Antibody variants against a YlxP-like protein

The target is a YlxP-like protein from Actinomycetota: MFVGALELDILLGDVHSLKQKRSVVRPVLAEVRKRFAVSVAEAGHTDLHRRTLIGVAVVAEAGEHVRDVLDSCERYVASRPEFELLSAHRRLLGPDD

The binder is an antibody Fv that starts as: VH: QVQLQESGPGLVKPSETLSLTCTVSGFSIYDSFLHWVRQAPGKGLEWLGVIYSRGDPVYNTPFTSRLTISVDTSKNQFSLKLSSVTAADTAVYYCARRNNSGGYHWGQGTLVTVSS VL: EIVLTQSPDFQSVTPKEKVTITCRASQSVGMSLHWYQQKPDQSPKLLIKHADELLSGIPSRFSGSGSGTDFTLTINSLEAEDAATYYCQQYYKGDRTFGQGTKLEIK

Co-folded model of the target and the binder:
């Protein structure tokens, strides 16, 4: 069993409150969850209204499949015009972790 | 057509502040992610930072103590100030705006030389 | 800091040949890597985003591949206008950094 985690550090554009941030971020989280069948949430920068850390997690039998799913998630999020992707970070946990 | 043009002094003395302005035409910067990048002679590219036109900047870590990026939306301009410059800050400086495909629309670049 | 090491630093190439440029990251960057072309006295131009996505308007002879630590830019049939310096850029964790560049010249 392999488990993968992806963290996407994102600068947001026209966002002026935490309430407005949720309205920009939540639709993207929902689409990622639906489209790629992953666990996804805002995982950091929760007190900042123009910054978010989107966390993604996935489990699969093959590490290559985990990698492919995370690649798809990153590509989708990075394509959003309302987001400026600042950085991405990954972890892969195998059977011996 | 979108055009970006860097302007400012081509020569700056050590320990002083390097100041550049990027003037944008053909496009309003009101809702833009705006970047500064530089390239020392004979060296690779170095990202300095980004600002959302109506937000706070994010700087590349080595520059956080010396770099200020700001925007004047009424003039459709954004600016860079780099304090306490040395010869290592000699470079061609580019301003850039991220387009919808994740790439950049770049200015022509302007050479700034730090010399006594 | 993630260091990107390109290989070769310089390559003299013949038109119509297949050219391969590599970028190695000091740690895994997933697919968080872009490829840029910079011709003499010009600003950089994005060719490939997210390791393998060719931008609209870029000739199909360019392609990118790889993930993790090893990435490749391929020019399938080199043309004279492809003489330039090529840079990889990572945007994985922390600050964005570029490789040192690979200069291609026509023989």
């Amino acid at each position: 069993m392999f488990v993968g985690a992806l963290e996407l550090d994102i600068l947001l554009g026209d966002v002026h409150s935490l309430k407005q941030k949720r309205s920009v971020v939540r639709p993207v989280l929902a689409e990622v969850r639906k489209r790629f069948a992953v666990s996804v949430a805002e995982a950091g920068h929760t007190d900042l209204h123009r910054r978010t850390l989107i966390g993604v997690a996935v489990v699969a039998e093959a590490g290559e499949h985990v990698r492919d799913v995370l690649d798809s998630c990153e590509r989708y999020v990075a394509s959003r015009p309302e987001f400026e992707l600042l950085s991405a970070h990954r972890r892969l946990l195998g059977p011996d972790d | 057509q979108v055009q970006l043009q860097e302007s400012g002094p081509g020569l700056v003395k050590p320990s002083e502040t390097l100041s550049l302005t990027c003037t944008v035409s053909g496009f309003s910067i009101y809702d833009s992610f705006l970047h500064w990048v530089r390239q020392a002679p004979g060296k690779g590219l170095e990202w300095l930072g980004v600002i959302y036109s109506r937000g706070d900047p994010v700087y590349n870590t080595p520059f956080t103590s010396r770099l200020t990026i700001s925007v004047d939306t009424s003039k459709n301009q954004f600016s860079l100030k780099l304090s306490s410059v040395t010869a290592a800050d000699t470079a061609v400086y580019y301003c850039a705006r991220r387009n919808n495909s994740g790439g950049y629309h770049w200015g022509q670049g302007t050479l700034v030389t730090v010399s006594s | 800091e993630i260091v990107l090491t390109q290989s070769p630093d310089f390559q003299s190439v013949t038109p119509k040949e297949k050219v391969t440029i590599t970028c190695r990251a000091s740690q895994s960057v997933g697919m968080s890597l872009h490829w840029y072309q910079q011709k003499p006295d010009q600003s950089p131009k994005l060719l490939i985003k997210h390791a393998d996505e060719l931008l609209s308007g870029i000739p199909s002879r360019f392609s990118g591949s790889g993930s993790g630590t090893d990435f490749t830019l391929t020019i399938n049939s080199l043309e004279a206008e492809d003489a330039a310096t090529y840079y990889c850029q990572q945007y994985y964790k922390g600050d964005r950094t570029f490789g040192q560049g690979t200069k291609l010249e026509i023989k």

The target's site spans a helix bearing Asp71, Glu74 and Arg75, a strand from Glu84 to Arg90, and loops around Asp14, Arg50 and Pro81. Binder residues are labelled heavy or light and numbered sequentially along each chain; all others are the target's. Every structure and binding outcome here is computed, not observed. Each step starts from the best design so far, and only improvements carry forward.

1. Is heavy p.Arg54Val predicted to strengthen or weaken binding? Neither; predicted binding stays about the same, and the starting design stands. That design has no reliably modelled placement on the target, and the new CDR-H2 valine only grazes target Arg50.

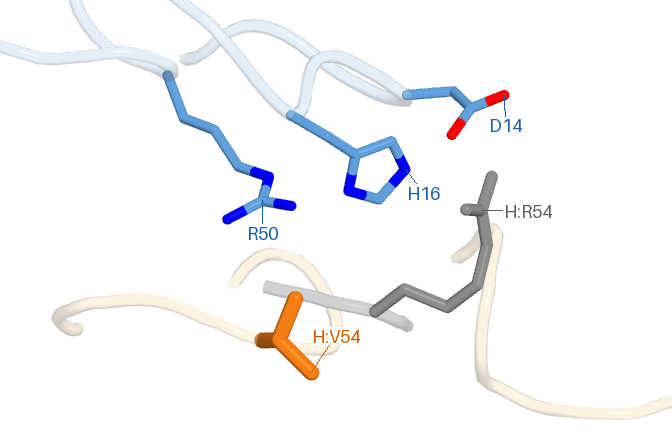
Heavy p.Arg54Val, with the old side chain in gray, the new one in orange, and target Asp14, His16 and Arg50 in blue. Each close-up shows one of several predicted models, with close polar atoms joined by dashes; the text follows the consensus of the predictions, so the two can differ.

2. What happens to affinity when light p.Met31Ile is introduced? Predicted affinity rises sharply, and the change is kept. The binder now takes a definite position, with this CDR-L1 isoleucine against target Asp71, Glu74 and Arg75. A compact, branched side chain may fit the helix surface better than flexible methionine.

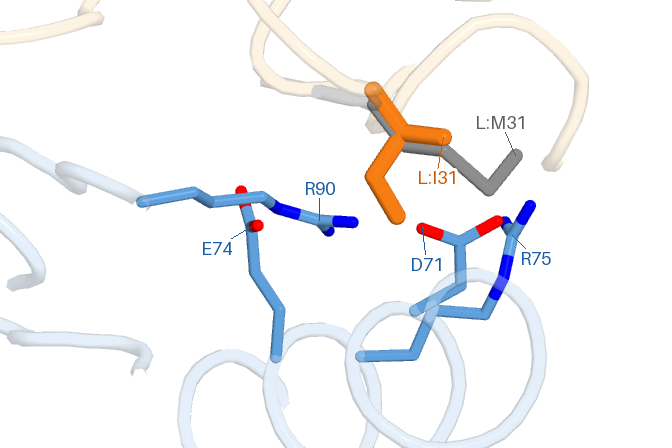
Light p.Met31Ile beside target Asp71, Glu74, Arg75 and Arg90.

3. Can light p.Gly30Arg out-bind the best design so far? No, it is predicted to fall short. The CDR-L1 glycine hardly reaches target Arg90. Arginine forms a salt bridge with Asp71 but lies against Arg67 and Arg90, whose positive charges probably cost more than the bridge gains.

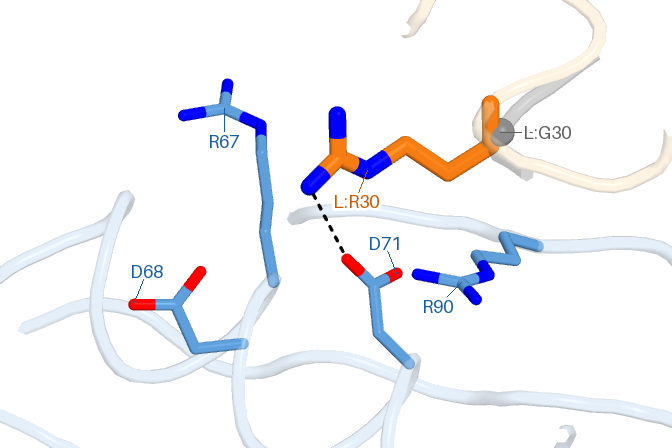
Light p.Gly30Arg among target Arg67, Asp68, Asp71 and Arg90.

4. Is heavy p.Tyr52Arg a stronger or a weaker binder than the best design so far? A far weaker one, by prediction. The CDR-H2 tyrosine rests on target Gly13 and Asp14 and hydrogen-bonds to the Asp14 backbone. With arginine the binder cannot be placed reliably, suggesting that a long, charged side chain fits poorly here despite the nearby acid.

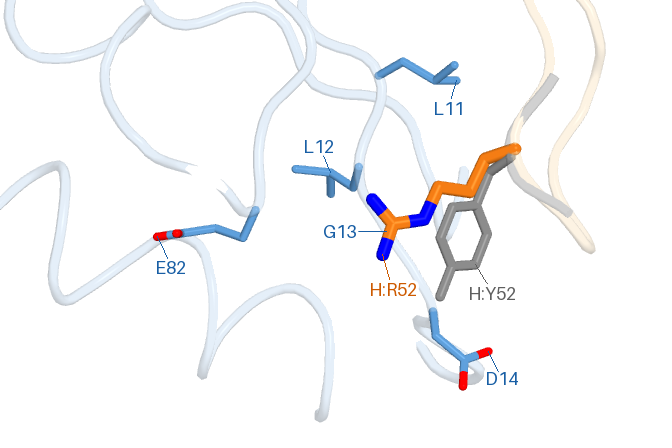
Heavy p.Tyr52Arg near target Leu11 through Asp14 and Glu82.

5. Is heavy p.Arg98Gly predicted to strengthen or weaken binding? To weaken it. The CDR-H3 arginine forms a salt bridge with target Glu84 and a hydrogen bond to the Phe83 backbone, whereas glycine just brushes Glu84. Heavy Asn99 takes over the backbone bond, but heavy His35 loses its bond to Glu84, apparently leaving that acid poorly partnered.

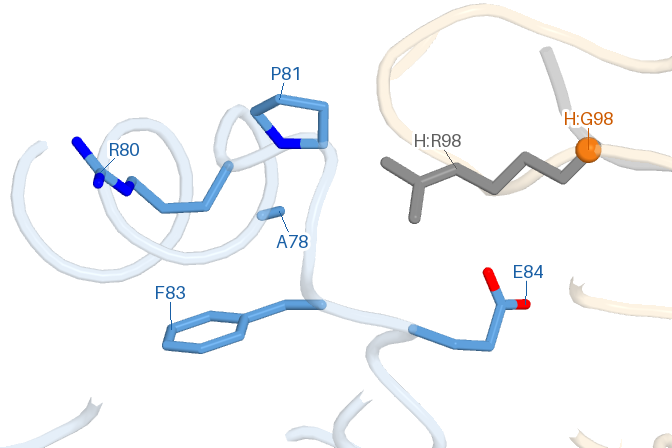
Heavy p.Arg98Gly with target Arg80, Pro81, Phe83 and Glu84.

6. What does light p.Gly94Ile do to affinity? Computed affinity rises, and the change is kept. Where the CDR-L3 glycine skims target Ser87, isoleucine lies against Leu86, and light Tyr92 gains a backbone-to-backbone hydrogen bond with Ala88. Covering the strand's leucine plausibly outweighs some packing lost elsewhere.

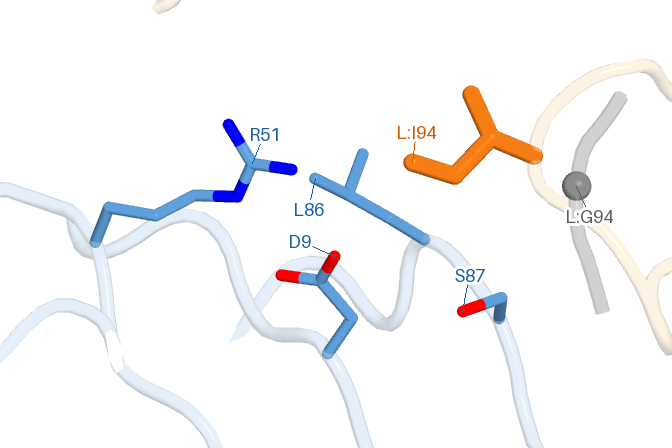
Light p.Gly94Ile near target Asp9, Arg51, Leu86 and Ser87.

7. Can heavy p.Phe33Tyr + heavy p.Arg54Gly + light p.Asp52Asn beat the best design so far? No, modelled binding falls short. The CDR-H1 tyrosine adds hydrogen bonds to the target backbone but gives up packing against Glu82 and Phe83. Glycine loses the salt bridge to Asp14 and the hydrogen bond to His16, while the CDR-L2 asparagine reduces a salt bridge with Arg75 to a hydrogen bond. No single change can be blamed.

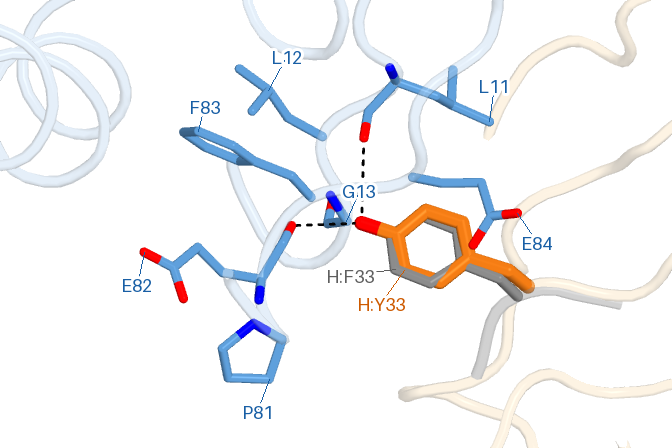
Heavy p.Phe33Tyr with target Leu11 through Gly13 and Pro81 through Glu84.

8. Does light p.Tyr91Leu make a stronger binder or a weaker one? A stronger one, by prediction, and it carries forward. The CDR-L3 tyrosine hydrogen-bonds to target Glu74 and engages Leu85 and Ala88; leucine only skims that strand. Light His50 now bonds to Glu74, and heavy Val50 and heavy Val58 gain packing. Any benefit may lie in this rearrangement, since leucine's own contacts do not explain it.

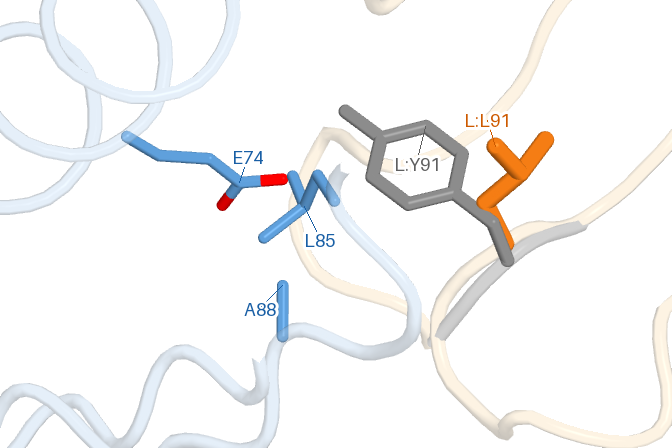
Light p.Tyr91Leu beside target Glu74, Leu85 and Ala88.

9. Is heavy p.Phe33Met expected to strengthen or weaken binding? To weaken it. Phenylalanine spans target Leu11 through Gly13 and Glu82 through Glu84, while methionine holds only Leu11, Leu12 and Glu84. The broad ring seems to cover this patch better than a slender chain.

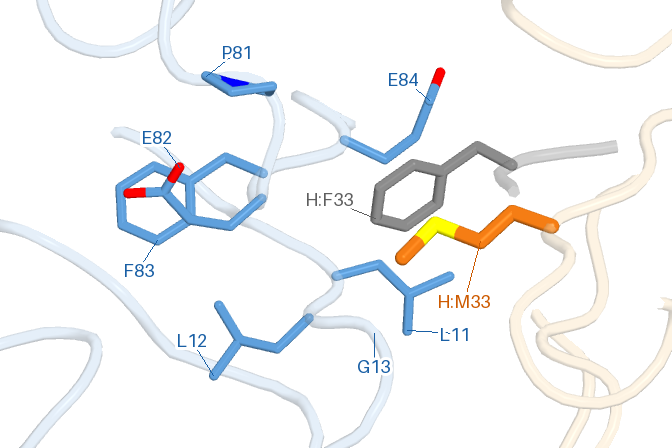
Heavy p.Phe33Met with target Leu11 through Gly13 and Pro81 through Glu84.

10. What happens to affinity with heavy p.Arg98Lys? Predicted affinity falls. Lysine keeps the salt bridge with target Glu84 and the bond to the Phe83 backbone, but loses the Pro81 backbone bond and the packing against Glu84. Charge alone appears insufficient; arginine's flat, forked tip can reach more backbone oxygens.

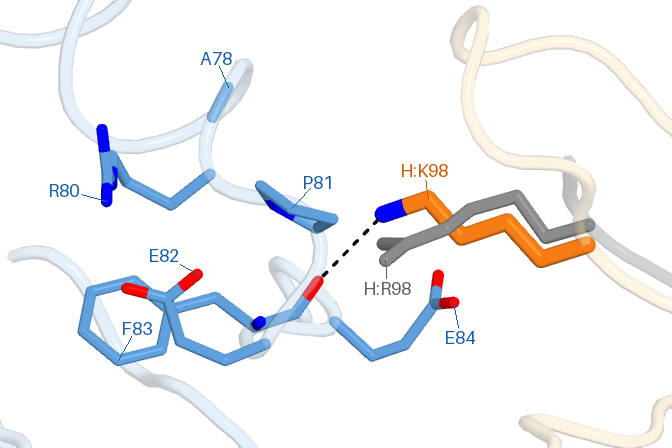
Heavy p.Arg98Lys near target Ala78 and Arg80 through Glu84.

11. Can heavy p.Phe33Asp out-bind the best design so far? No, it is predicted to fall far short, with no dependable placement on the target. Aspartate removes the ring covering Leu11 and Leu12 and would put negative charge beside Glu82 and Glu84, probably a penalty on both counts.

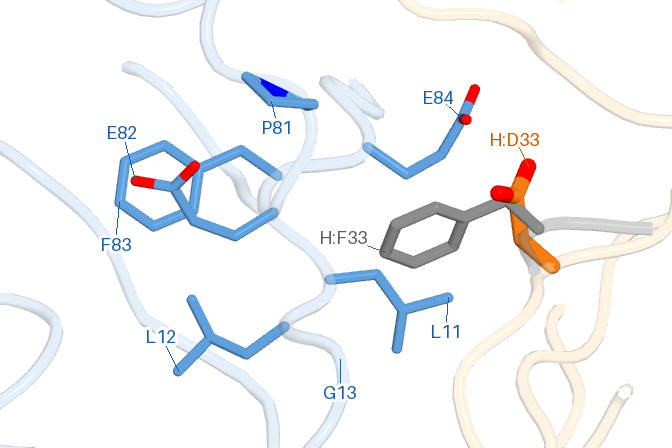
Heavy p.Phe33Asp laid onto the earlier design's pose, with target Leu11 through Gly13 and Pro81 through Glu84.

12. Which describes light p.Asp52Pro, a stronger binder or a weaker one? A much weaker one, as modelled. Proline still touches target Arg75 but cannot replace aspartate's salt bridge to it. Its rigid backbone may also strain CDR-L2.

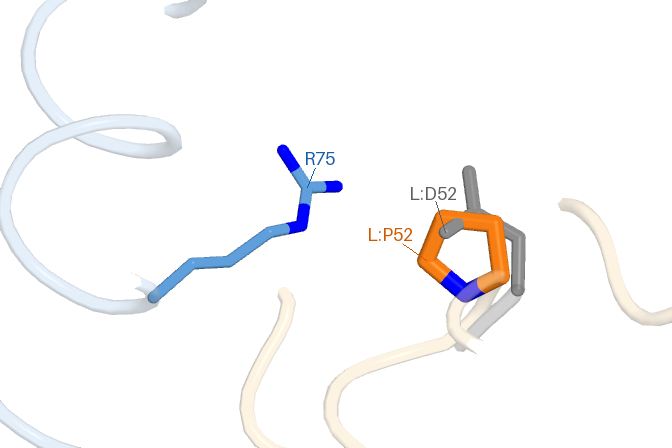
Light p.Asp52Pro beside target Arg75.

13. Is heavy p.Gly55Ser + heavy p.Arg98Lys + light p.Ile31Met predicted to strengthen or weaken binding? To weaken it greatly. Serine presses on target Arg50, lysine lacks arginine's Glu84 salt bridge and Pro81 backbone bond, and methionine keeps Asp71 but loses Arg75. The lysine and methionine each fare worse in single comparisons (steps 10 and 2), so the costs may accumulate.

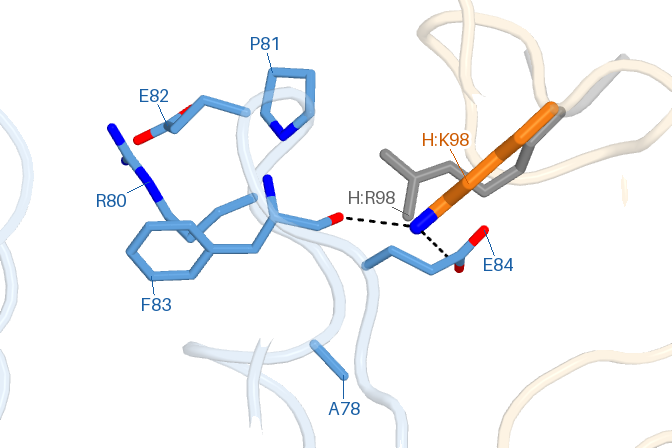
Heavy p.Arg98Lys with target Ala78 and Arg80 through Glu84.

14. What happens to affinity with heavy p.Gly55Ser alone? Computed affinity falls. Serine meets target Arg50 more fully than glycine does, but heavy Arg54 loses its salt bridge to Asp14 and heavy Phe33 its packing against Gly13. Glycine may permit a CDR-H2 shape that keeps those contacts in reach.

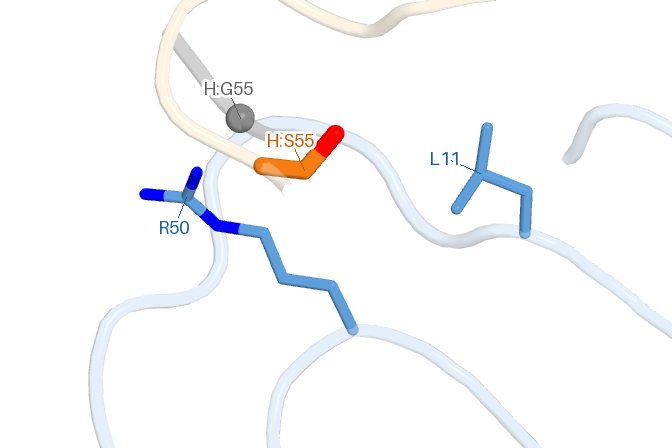
Heavy p.Gly55Ser near target Leu11 and Arg50.

15. Can light p.His50Gln + light p.Leu91Val + light p.Tyr92Ile surpass the best design so far? No, predicted binding falls far short. Glutamine preserves the hydrogen bond to target Glu74, and valine, like leucine, makes little contact. Isoleucine keeps the backbone pairing with Ala88 but loses tyrosine's packing and its bonds to His89 and Arg90. Light Glu53 also loses its Arg75 salt bridge. These losses are plausible causes, though none is isolated.

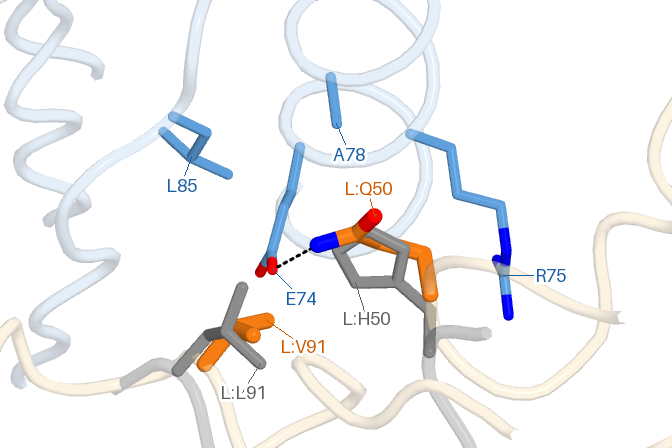
Light p.His50Gln + light p.Leu91Val with target Glu74, Arg75, Ala78 and Leu85.

16. Is light p.Lys93Asp a stronger or a weaker binder than the best design so far? A stronger one, by prediction, and it is kept. The CDR-L3 lysine only brushes target Leu86, Ser87 and His89, whereas aspartate hydrogen-bonds to His89. A short hydrogen-bond acceptor seems the better partner for that histidine.

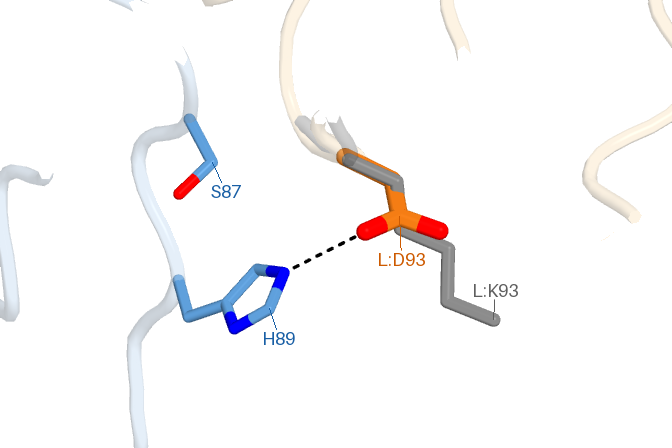
Light p.Lys93Asp beside target Ser87 and His89.

17. Is heavy p.Tyr104Asp + light p.Asp93Tyr + light p.Arg96Leu expected to strengthen or weaken binding? To weaken it greatly. The CDR-H3 aspartate lacks even tyrosine's faint contact with target Glu84. In CDR-L3, tyrosine trades the His89 hydrogen bond for packing, and leucine forfeits arginine's Glu84 salt bridge and Leu85 backbone bond. Lost polar pairing along the strand probably matters, but each change's share is unknown.

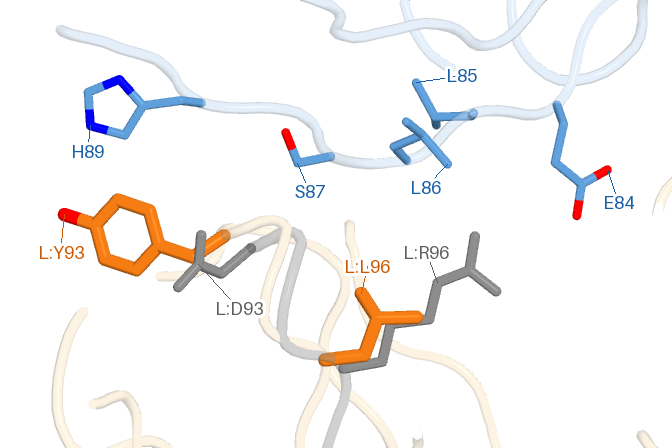
Light p.Asp93Tyr + light p.Arg96Leu along target Glu84 through Ser87 and His89.

18. What happens to affinity with heavy p.Asp31Gly + heavy p.Tyr52Asn + heavy p.Asn100Lys? Predicted affinity rises, and all are kept. Glycine removes a CDR-H1 negative charge near target Asp14. Asparagine exchanges tyrosine's Gly13 and Asp14 contacts for packing against Leu11 and a bond to the Leu12 backbone. The CDR-H3 lysine has no lasting contact, where its predecessor grazes Pro81. Heavy Asp56 also gains a salt bridge with Arg50. Better charge matching may help, though the credit cannot be divided.

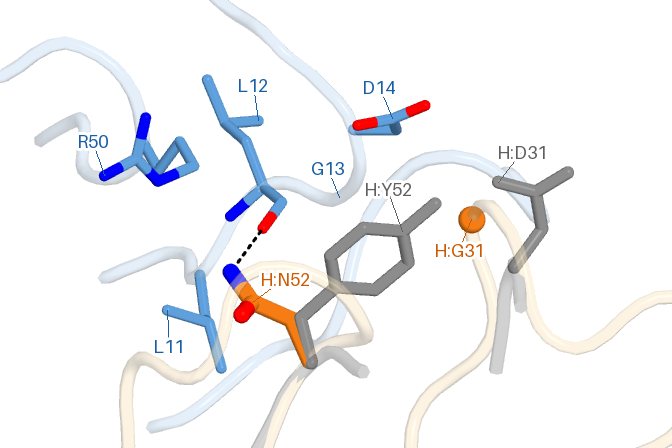
Heavy p.Tyr52Asn + heavy p.Asp31Gly near target Leu11 through Asp14 and Arg50.

The best design overall comes from step 18 and is predicted to bind far better than the start. It carries heavy p.Asp31Gly + p.Tyr52Asn + p.Asn100Lys and light p.Met31Ile + p.Tyr91Leu + p.Lys93Asp + p.Gly94Ile.

Its sequence is: VH: QVQLQESGPGLVKPSETLSLTCTVSGFSIYGSFLHWVRQAPGKGLEWLGVINSRGDPVYNTPFTSRLTISVDTSKNQFSLKLSSVTAADTAVYYCARRNKSGGYHWGQGTLVTVSS VL: EIVLTQSPDFQSVTPKEKVTITCRASQSVGISLHWYQQKPDQSPKLLIKHADELLSGIPSRFSGSGSGTDFTLTINSLEAEDAATYYCQQLYDIDRTFGQGTKLEIK

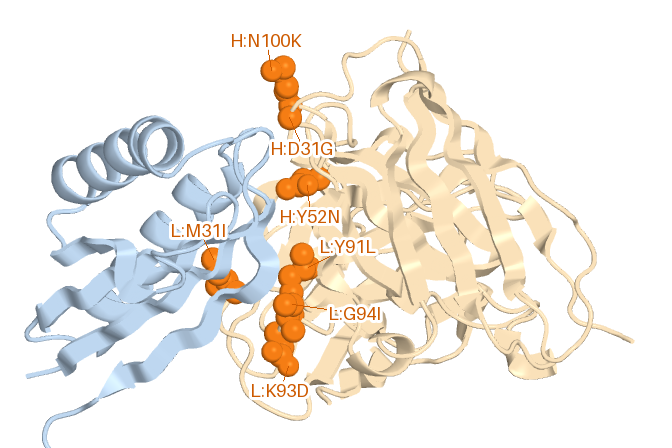
The whole final complex, with the target pale blue, the binder pale orange and side chains that differ from the start as orange spheres.

What does this target want from a binder? At the helix, the predictions favor a branched hydrophobic side chain, light Ile31, with the acids light Asp52 and light Glu53 facing target Arg75. Along the strand, they favor light Ile94 over Leu86, light Asp93 accepting a hydrogen bond from His89, and leucine over tyrosine at light position 91. The best model also pairs light Tyr92 with Ala88 and His89, and light Arg96 with Glu84.

At the loops, the predictions favor the aromatic ring of heavy Phe33, the backbone-binding tip of heavy Arg98 and the flexibility of heavy Gly55, flanked by heavy Arg54 and heavy Asp56 opposite target Asp14 and Arg50. They disfavor arginine at light position 30 or heavy position 52, an acid at heavy position 33, proline at light position 52, and changes that strip charged partners from target Arg75 or Glu84.